# An antibody Fv against nematode cysteine-rich protein 1

The starting design is an antibody Fv whose heavy-chain and light-chain loops meet around a short helix and the adjoining strand of nematode cysteine-rich protein 1.

Target: MPNCPKCNKPVYFAERKVSMGKDWHASCLRCFNEPCGKVLTPGGHSEHNGLPYCNLCYRALFGPKGYGHGGTESHTFHGGKTG

Starting design: VH: QVQLPESGPRLVKPSETLSLTCSVSGESRSIASYFWTWIRQHPGKGLEWIGNIFGVNITEYSPSLKTRLTISIDTSKNQFYLRLNSATAADTAVYYCARISPIDEDSPRYSLVMDVWGQGTTVTVSS VL: DIVMTQSPLSLPVTPGEPASISCRSSQSLVSTNGNNLLDWYLQKPGQSPQLLIYLASIRFSGVPDRFSGSGSGTYFTLKISRVEAEDVGVYYCMQGFEGPLTFGQGTKVEIK

Computed backbone of the complex, before any changes:
């Protein structure tokens, strides 16, 4: 039985969301921009370095305009850390 | 209103491939965003899960059928398919397709359920 | 594989009377979230199955409140408080805990 990538605990058939080729608990498939933490729908979110992001956070952090403004506020909102 | 008509030959000869199509109509979301499943029911018997597909290639098969079974999907046609090789009389059944959908998606009561079923198609494997 | 066992397999009823169907699983169906991953389906004569109850006790949309589900772990019950003629058919429990998904043998409810 596969383990959830976020919490590393088993995901049971009827409780799973499938995204990025892995099984997630519904409450664990969230935007990895920590201040956001929005629950995500499979197929309705972005991915960066194997981690899920809501589309708004993805564009702000990793889009063309996001890279142009990656100062202290980018570190604050993004956390500067990939999860 | 989502509907799932099954289609395919009603009579299949032993050793040939049983092939069925489930056509998805009335679905507002991409069909790649649900699990799609095949269930069969032998004459006078109960329900047996055959397998399912999610997305374009994530498949799960009943262990008893796995070596003969292929489930596939064509998202451009809104169809998914069952192929069961080397058919025998034991494969005679009514075959159903069904949608597996999330309920209460943002809730502790989140669950995947088979919420929409096709009408079923009878397949007989006989000489 | 998880084996699902229903009792009784045949249940003749008088309209207006209650009915009760049990379902036992060969292992616990309780997830780490505390949910019981068991669903109930009804197959009316000549029709495809339809969902009645999910997570052991939650009625699916449009299902009359005379249907109720209960139980936890390995033992589950579907009750019909007052059977109506439209309730005849075969009732199946199904486990959503792990693949392969497995059904009980079915309980045929009919008017006597």
């Amino acid at each position: 039985m596969p383990n959830c990538p976020k919490c590393n605990k088993p995901v049971y058939f009827a409780e799973r969301k499938v995204s990025m080729g892995k099984d997630w608990h519904a409450s664990c498939l969230r935007c990895f921009n920590e201040p956001c933490g929005k629950v995500l729908t499979p197929g309705g979110h972005s991915e960066h370095n194997g981690l899920p992001y809501c589309n708004l956070c993805y564009r702000a952090l990793f889009g063309p305009k996001g890279y142009g403004h990656g100062g202290t506020e980018s570190h604050t909102f993004h956390g500067g850390k990939t999860g | 209103q989502v509907q799932l008509p099954e289609s395919g030959p009603r009579l299949v000869k032993p050793s040939e491939t049983l092939s069925l199509t489930c056509s998805v109509s009335g679905e507002s979301r991409s069909i790649a965003s649900y699990f799609w499943t095949w269930i069969r029911q032998h004459p006078g018997k109960g329900l047996e899960w055959i397998g399912n597909i999610f997305g374009v290639n994530i498949t799960e098969y009943s262990p008893s059928l796995k070596t003969r079974l292929t489930i596939s999907i064509d998202t451009s046609k809104n169809q998914f398919y069952l192929r069961l090789n080397s058919a025998t009389a034991a494969d005679t059944a009514v075959y159903y397709c069904a949608r597996i959908s999330p309920i209460d998606e943002d809730s502790p009561r989140y669950s995947l359920v088979m919420d929409v079923w096709g009408q079923g198609t009878t397949v007989t494997v006989s000489s | 594989d998880i084996v699902m066992t229903q009792s009784p397999l045949s249940l003749p009823v008088t309209p207006g009377e209650p009915a009760s169907i049990s379902c036992r699983s060969s292992q616990s169906l309780v997830s780490t979230n505390g949910n019981n991953l068991l669903d109930w389906y009804l197959q009316k004569p000549g029709q495809s199955p339809q969902l009645l109850i999910y997570l052991a006790s939650i009625r699916f949309s449009g299902v009359p409140d005379r249907f109720s589900g209960s139980g936890s772990g390995t033992y589950f019950t579907l009750k019909i408080s007052r059977v109506e003629a439209e309730d005849v058919g075969v009732y199946y429990c199904m486990q959503g805990f792990e693949g392969p998904l497995t059904f009980g043998q079915g309980t045929k409810v009919e008017i006597k």

Residues are numbered sequentially along each chain, not by an antibody scheme. All structures and outcomes are computed, and binding has not been measured.

Light-chain Ser31, Asn33 and Asn35 hydrogen-bond to target Glu15, while heavy-chain Ile100 and light-chain Leu101 contact target Phe13. Heavy-chain Phe35 and Phe54 cover target Val18, and heavy-chain Glu60 forms a salt bridge with target Arg16.

## Heavy-chain phenylalanine 35 to proline, light-chain phenylalanine 97 to lysine

According to the prediction, these replacements make the binder worse at holding the target. Originally, heavy-chain Phe35 in CDR-H1 rests against target Arg16 and Val18, and light-chain Phe97 in CDR-L3 against target Tyr12. The new design cannot be placed reliably. Proline may distort its loop, or lysine may suit the aromatic neighbor poorly.

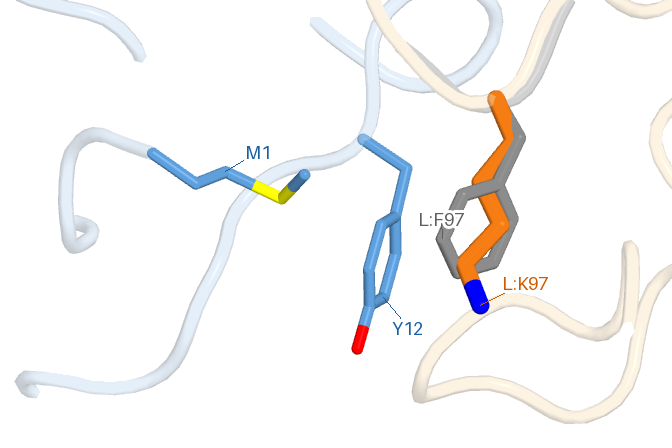
Light-chain phenylalanine 97 (gray) to lysine (orange), overlaid on the earlier pose beside target Met1 and Tyr12 (blue). Only one of the repeated predictions is pictured each time, with dashes for its possible hydrogen bonds; the text counts only contacts that most of the models share.

## Heavy-chain glutamate 105 to methionine

Scoring this replacement suggests poorer binding. Heavy-chain Glu105 in CDR-H3 only grazes target Lys17, Ala26, Thr41 and Pro42, yet with methionine the pose becomes uncertain. A negative charge near that lysine may be useful.

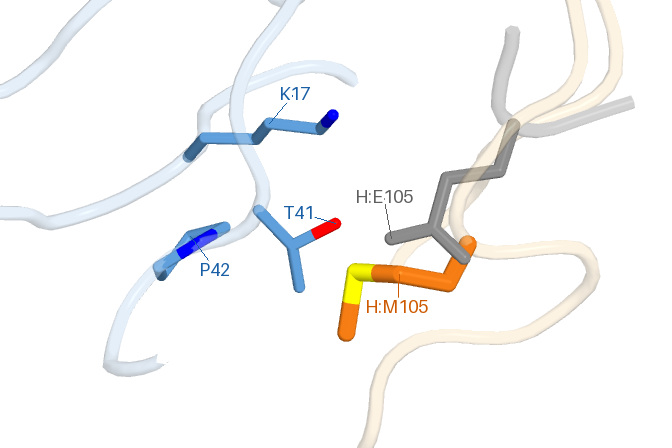
Heavy-chain glutamate 105 to methionine, with target Lys17, Thr41 and Pro42.

## Heavy-chain phenylalanine 54 to serine and glutamate 105 to aspartate

Predicted binding strength seems lower than for the running best, and no dependable pose emerges. Serine in CDR-H2 may be too small to cover target Val18, while aspartate keeps the charge near target Lys17 but shortens its reach. Either could be responsible.

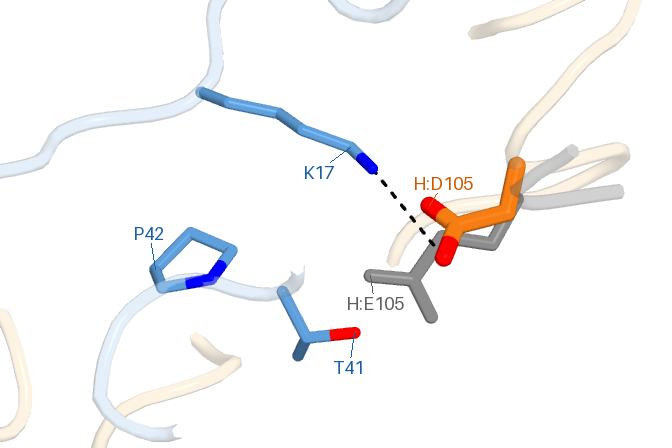
Heavy-chain glutamate 105 to aspartate, with target Lys17, Thr41 and Pro42.

## Heavy-chain phenylalanine 35 to glycine

For this binder, the replacement is predicted to be roughly binding-neutral. Glycine gives up the ring's contacts with target Arg16 and Val18, but heavy-chain Ile58 now meets target Val18 and Gly21, perhaps compensating. Heavy-chain Glu60 also approaches the like-charged target Asp23. The replacement is not kept.

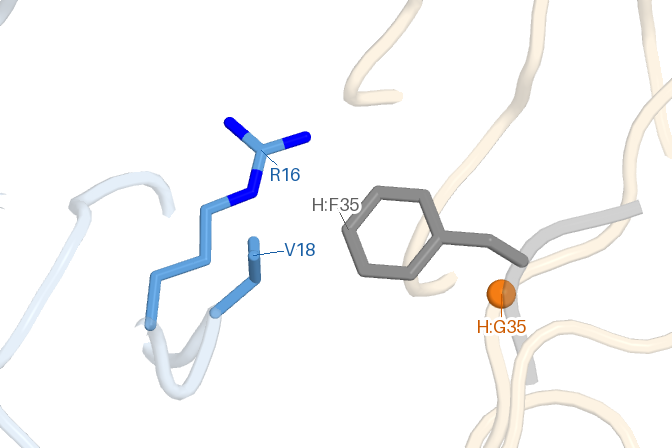
Heavy-chain phenylalanine 35 to glycine, with target Arg16 and Val18.

## Heavy-chain phenylalanine 35 to aspartate, light-chain leucine 37 to methionine

For modelled binding, this pair is harmful, and the new contacts are uncertain. Aspartate puts a charge where a ring covered target Val18, and methionine may disturb the fit of leucine in CDR-L1 against target Tyr12 and Glu15. Their effects cannot be separated.

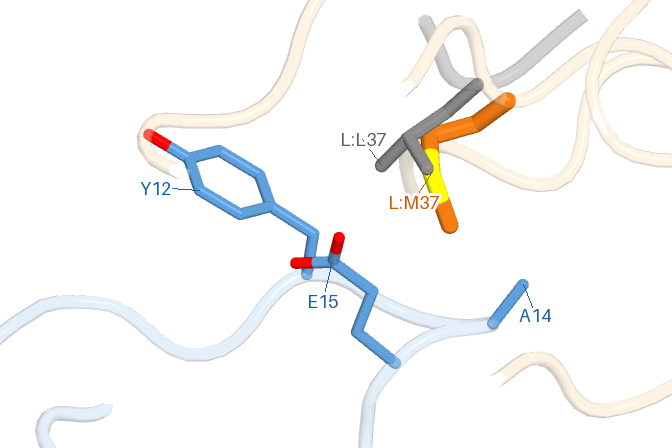
Light-chain leucine 37 to methionine, with target Tyr12, Ala14 and Glu15.

## Light-chain asparagine 35 to serine

Relative to the running best, this replacement seems to leave predicted complex formation largely unaffected. The shorter serine loses the hydrogen bond to target Glu15, and neighboring light-chain Thr32 and Asn33 lose some packing. The glutamate's other partners may make this bond dispensable. Asparagine stays.

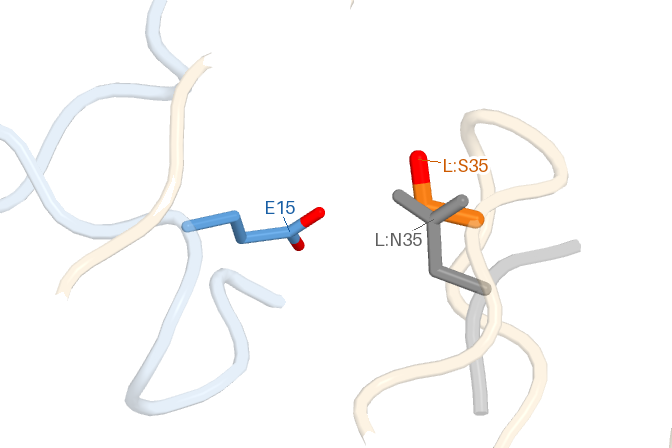
Light-chain asparagine 35 to serine, with target Glu15.

## Heavy-chain isoleucine 100 to leucine, light-chain phenylalanine 97 to leucine

According to the prediction, the binder is essentially no better or worse at holding the target. Heavy-chain Leu100 still contacts target Phe13, and light-chain Leu97 preserves both the packing against target Tyr12 and a backbone hydrogen bond to target Phe13. Leucine apparently supplies enough nonpolar surface at both sites, but neither replacement is kept.

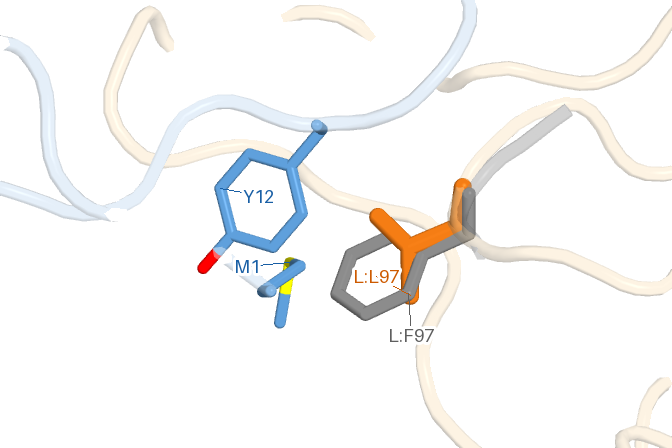
Light-chain phenylalanine 97 to leucine, with target Met1 and Tyr12.

## Heavy-chain phenylalanine 35 to tryptophan and leucine 112 to proline

Scoring this pair suggests much poorer binding, with no trustworthy placement. Heavy-chain Leu112 in CDR-H3 touches target Ala14 and shares a backbone hydrogen bond with it. Proline lacks an amide hydrogen and could disrupt that pairing, though tryptophan's bulk near target Val18 may also contribute.

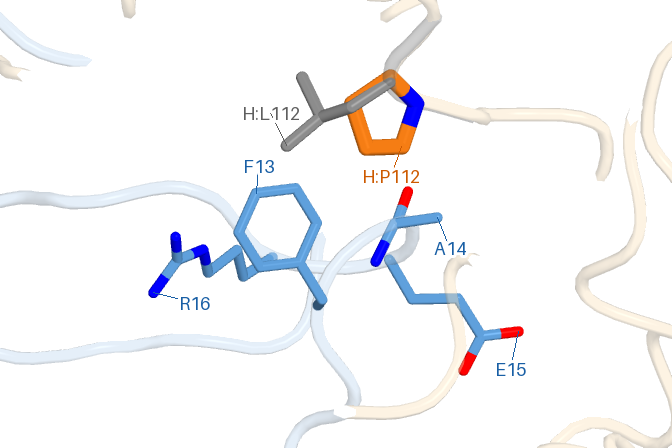
Heavy-chain leucine 112 to proline, overlaid on the earlier pose beside target Phe13 through Arg16.

## Heavy-chain glutamate 105 to tyrosine, light-chain leucine 37 to lysine

Computed binding strength seems far lower than for the running best, still the starting design, and the pose is unresolved. Tyrosine removes the charge near target Lys17. Lysine might attract target Glu15, but burying it in leucine's packing site could cost more than that gains.

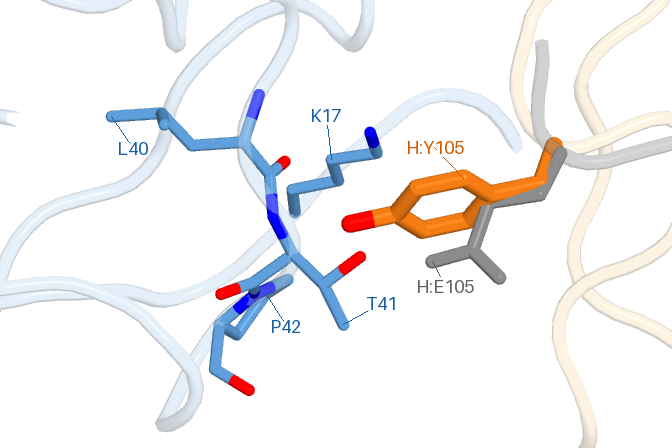
Heavy-chain glutamate 105 to tyrosine, overlaid on the earlier pose beside target Lys17 and Leu40 through Pro42.

## Heavy-chain phenylalanine 54 to tyrosine, light-chain glycine 99 to phenylalanine

For this binder, the pair greatly helps predicted binding, and both replacements are carried forward. Heavy-chain Tyr54 keeps the contact with target Val18. Light-chain Gly99 in CDR-L3 has no stable contact, whereas phenylalanine reaches target Phe13, as heavy-chain Phe35 and Leu112 now do too.

Fuller burial of that target ring plausibly outweighs the losses, which include the salt bridge from heavy-chain Glu60 to target Arg16. Neither replacement is tested alone, so the gain belongs to the pair.

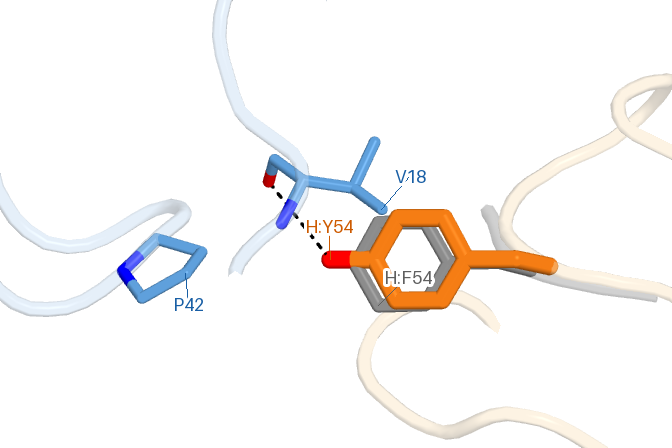
Heavy-chain phenylalanine 54 to tyrosine, with target Val18 and Pro42.

## Heavy-chain isoleucine 58 to tyrosine

For modelled binding, this replacement is beneficial, and it joins the running best. Isoleucine in CDR-H2 merely brushes target Val18. Tyrosine lies against target Val18 and Asp23 and hydrogen-bonds to target Arg16 and Asp23. A ring with a polar tip appears to suit this mixed nonpolar and charged patch.

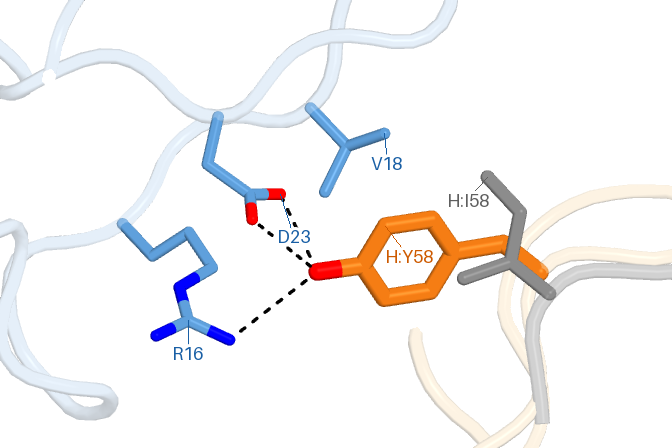
Heavy-chain isoleucine 58 to tyrosine, with target Arg16, Val18 and Asp23.

## Light-chain leucine 37 to tyrosine

Relative to the running best, this replacement is predicted to favor complex formation, and it is kept. Leucine contacts target Tyr12, Ala14 and Glu15, while tyrosine retains only the last two, and some packing elsewhere disappears. The ring may fit the helix more closely, but the contacts alone do not explain the gain.

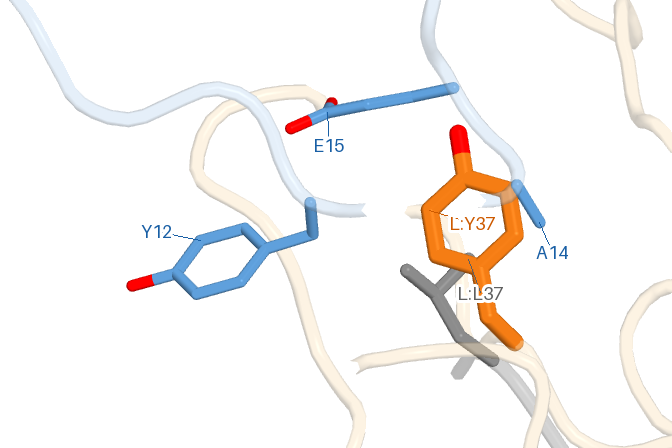
Light-chain leucine 37 to tyrosine, with target Tyr12, Ala14 and Glu15.

## Heavy-chain proline 108 to glutamate

According to the prediction, this design holds the target about as well as the running best. Neither residue makes lasting target contact from this part of CDR-H3, which probably explains the tolerance. Proline stays.

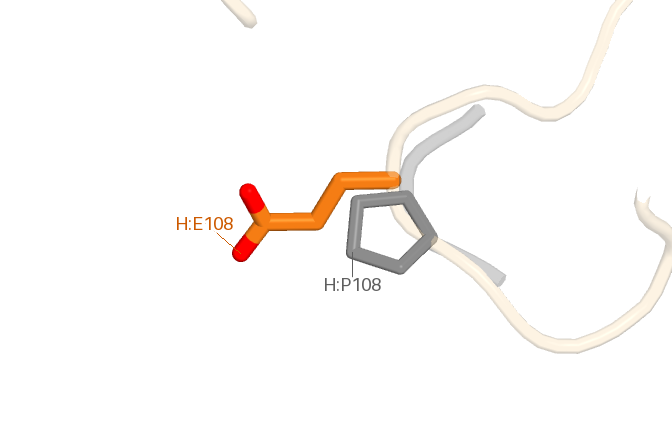
Heavy-chain proline 108 to glutamate, with no target residue close enough to draw.

## Heavy-chain arginine 109 to leucine

Scoring this replacement suggests essentially unchanged binding. This CDR-H3 position does not consistently engage the target before or after, so its charge appears unimportant to the interface. Arginine is retained.

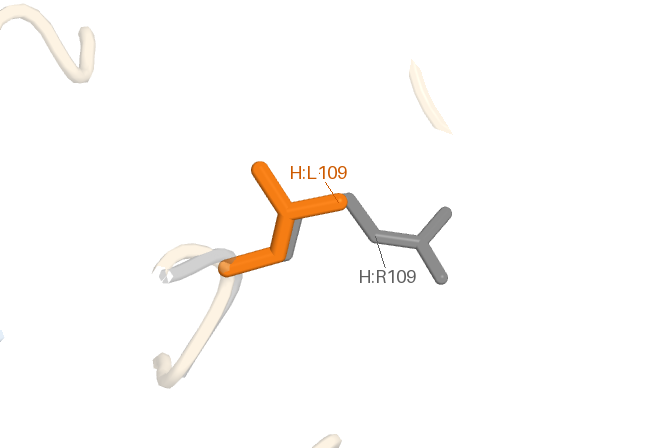
Heavy-chain arginine 109 to leucine, with no target residue within drawing range.

## Heavy-chain phenylalanine 35 to aspartate and tyrosine 54 to leucine

Predicted binding strength seems far lower than for the running best. Leucine still reaches target Val18, but aspartate abandons the packing against target Phe13 and Val18. Heavy-chain Tyr58 loses its hydrogen bond to target Arg16 and its packing against target Asp23. The heavy-chain Glu60 salt bridge returns, apparently without making up for these losses.

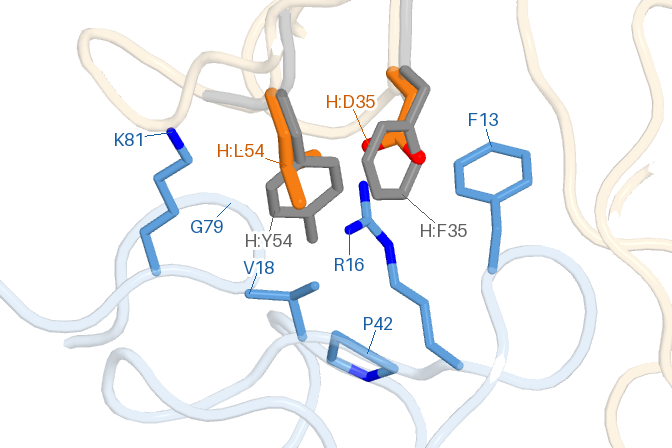
Heavy-chain phenylalanine 35 to aspartate and tyrosine 54 to leucine, with target residues including Phe13, Arg16 and Val18.

## Heavy-chain leucine 112 to tyrosine

For this binder, the replacement is expected to hinder binding severely. Leucine fits against target Phe13 and Ala14, whereas the tyrosine design has no reliable pose. The larger ring may crowd the helix and pull apart the backbone hydrogen bond to target Ala14.

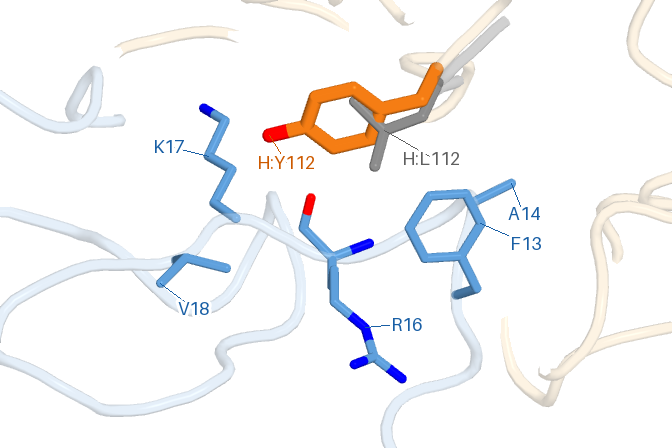
Heavy-chain leucine 112 to tyrosine, overlaid on the earlier pose beside target Phe13, Ala14 and Arg16 through Val18.

## The final design and what the target wants

The best design combines heavy-chain Tyr54 and Tyr58 with light-chain Tyr37 and Phe99. It is predicted to bind far better than the start, with a confidently modelled interface.

Final design: VH: QVQLPESGPRLVKPSETLSLTCSVSGESRSIASYFWTWIRQHPGKGLEWIGNIYGVNYTEYSPSLKTRLTISIDTSKNQFYLRLNSATAADTAVYYCARISPIDEDSPRYSLVMDVWGQGTTVTVSS VL: DIVMTQSPLSLPVTPGEPASISCRSSQSLVSTNGNNYLDWYLQKPGQSPQLLIYLASIRFSGVPDRFSGSGSGTYFTLKISRVEAEDVGVYYCMQGFEFPLTFGQGTKVEIK

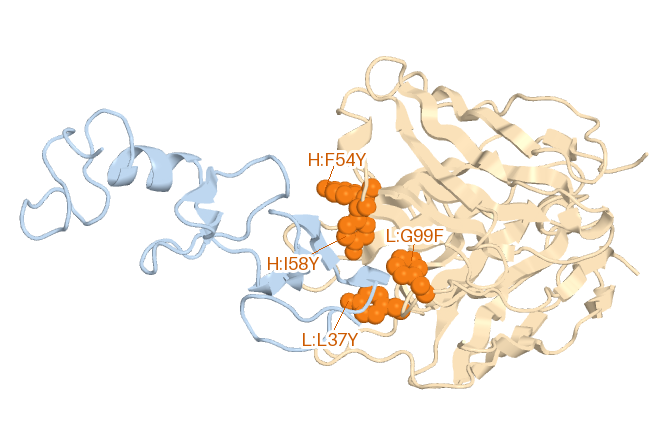
The final complex, with the target pale blue, the binder pale orange and the replaced side chains as orange spheres.

The predictions favor a nonpolar enclosure for target Phe13, built from heavy-chain Phe35, Ile100 and Leu112 and light-chain Phe99 and Leu101. They also favor aromatic cover for target Val18, with heavy-chain Tyr54 beside a Tyr58 that bonds to the neighboring charges.

Along the target helix, the preferred design has light-chain Tyr37 for packing, small polar light-chain Ser31 and Asn33 for target Glu15, and backbone hydrogen bonds from heavy-chain Leu112 and light-chain Gly96 and Phe97. Heavy-chain Tyr110 lies across target Glu15 through Lys17, while heavy-chain positions 108 and 109 appear tolerant.

The predictions argue against tyrosine at heavy-chain 112 and methionine at heavy-chain 105. With less certainty, because the evidence comes from paired replacements, they also disfavor proline at heavy-chain 35 or 112 and charged side chains in the packing sites at heavy-chain 35 and light-chain 37.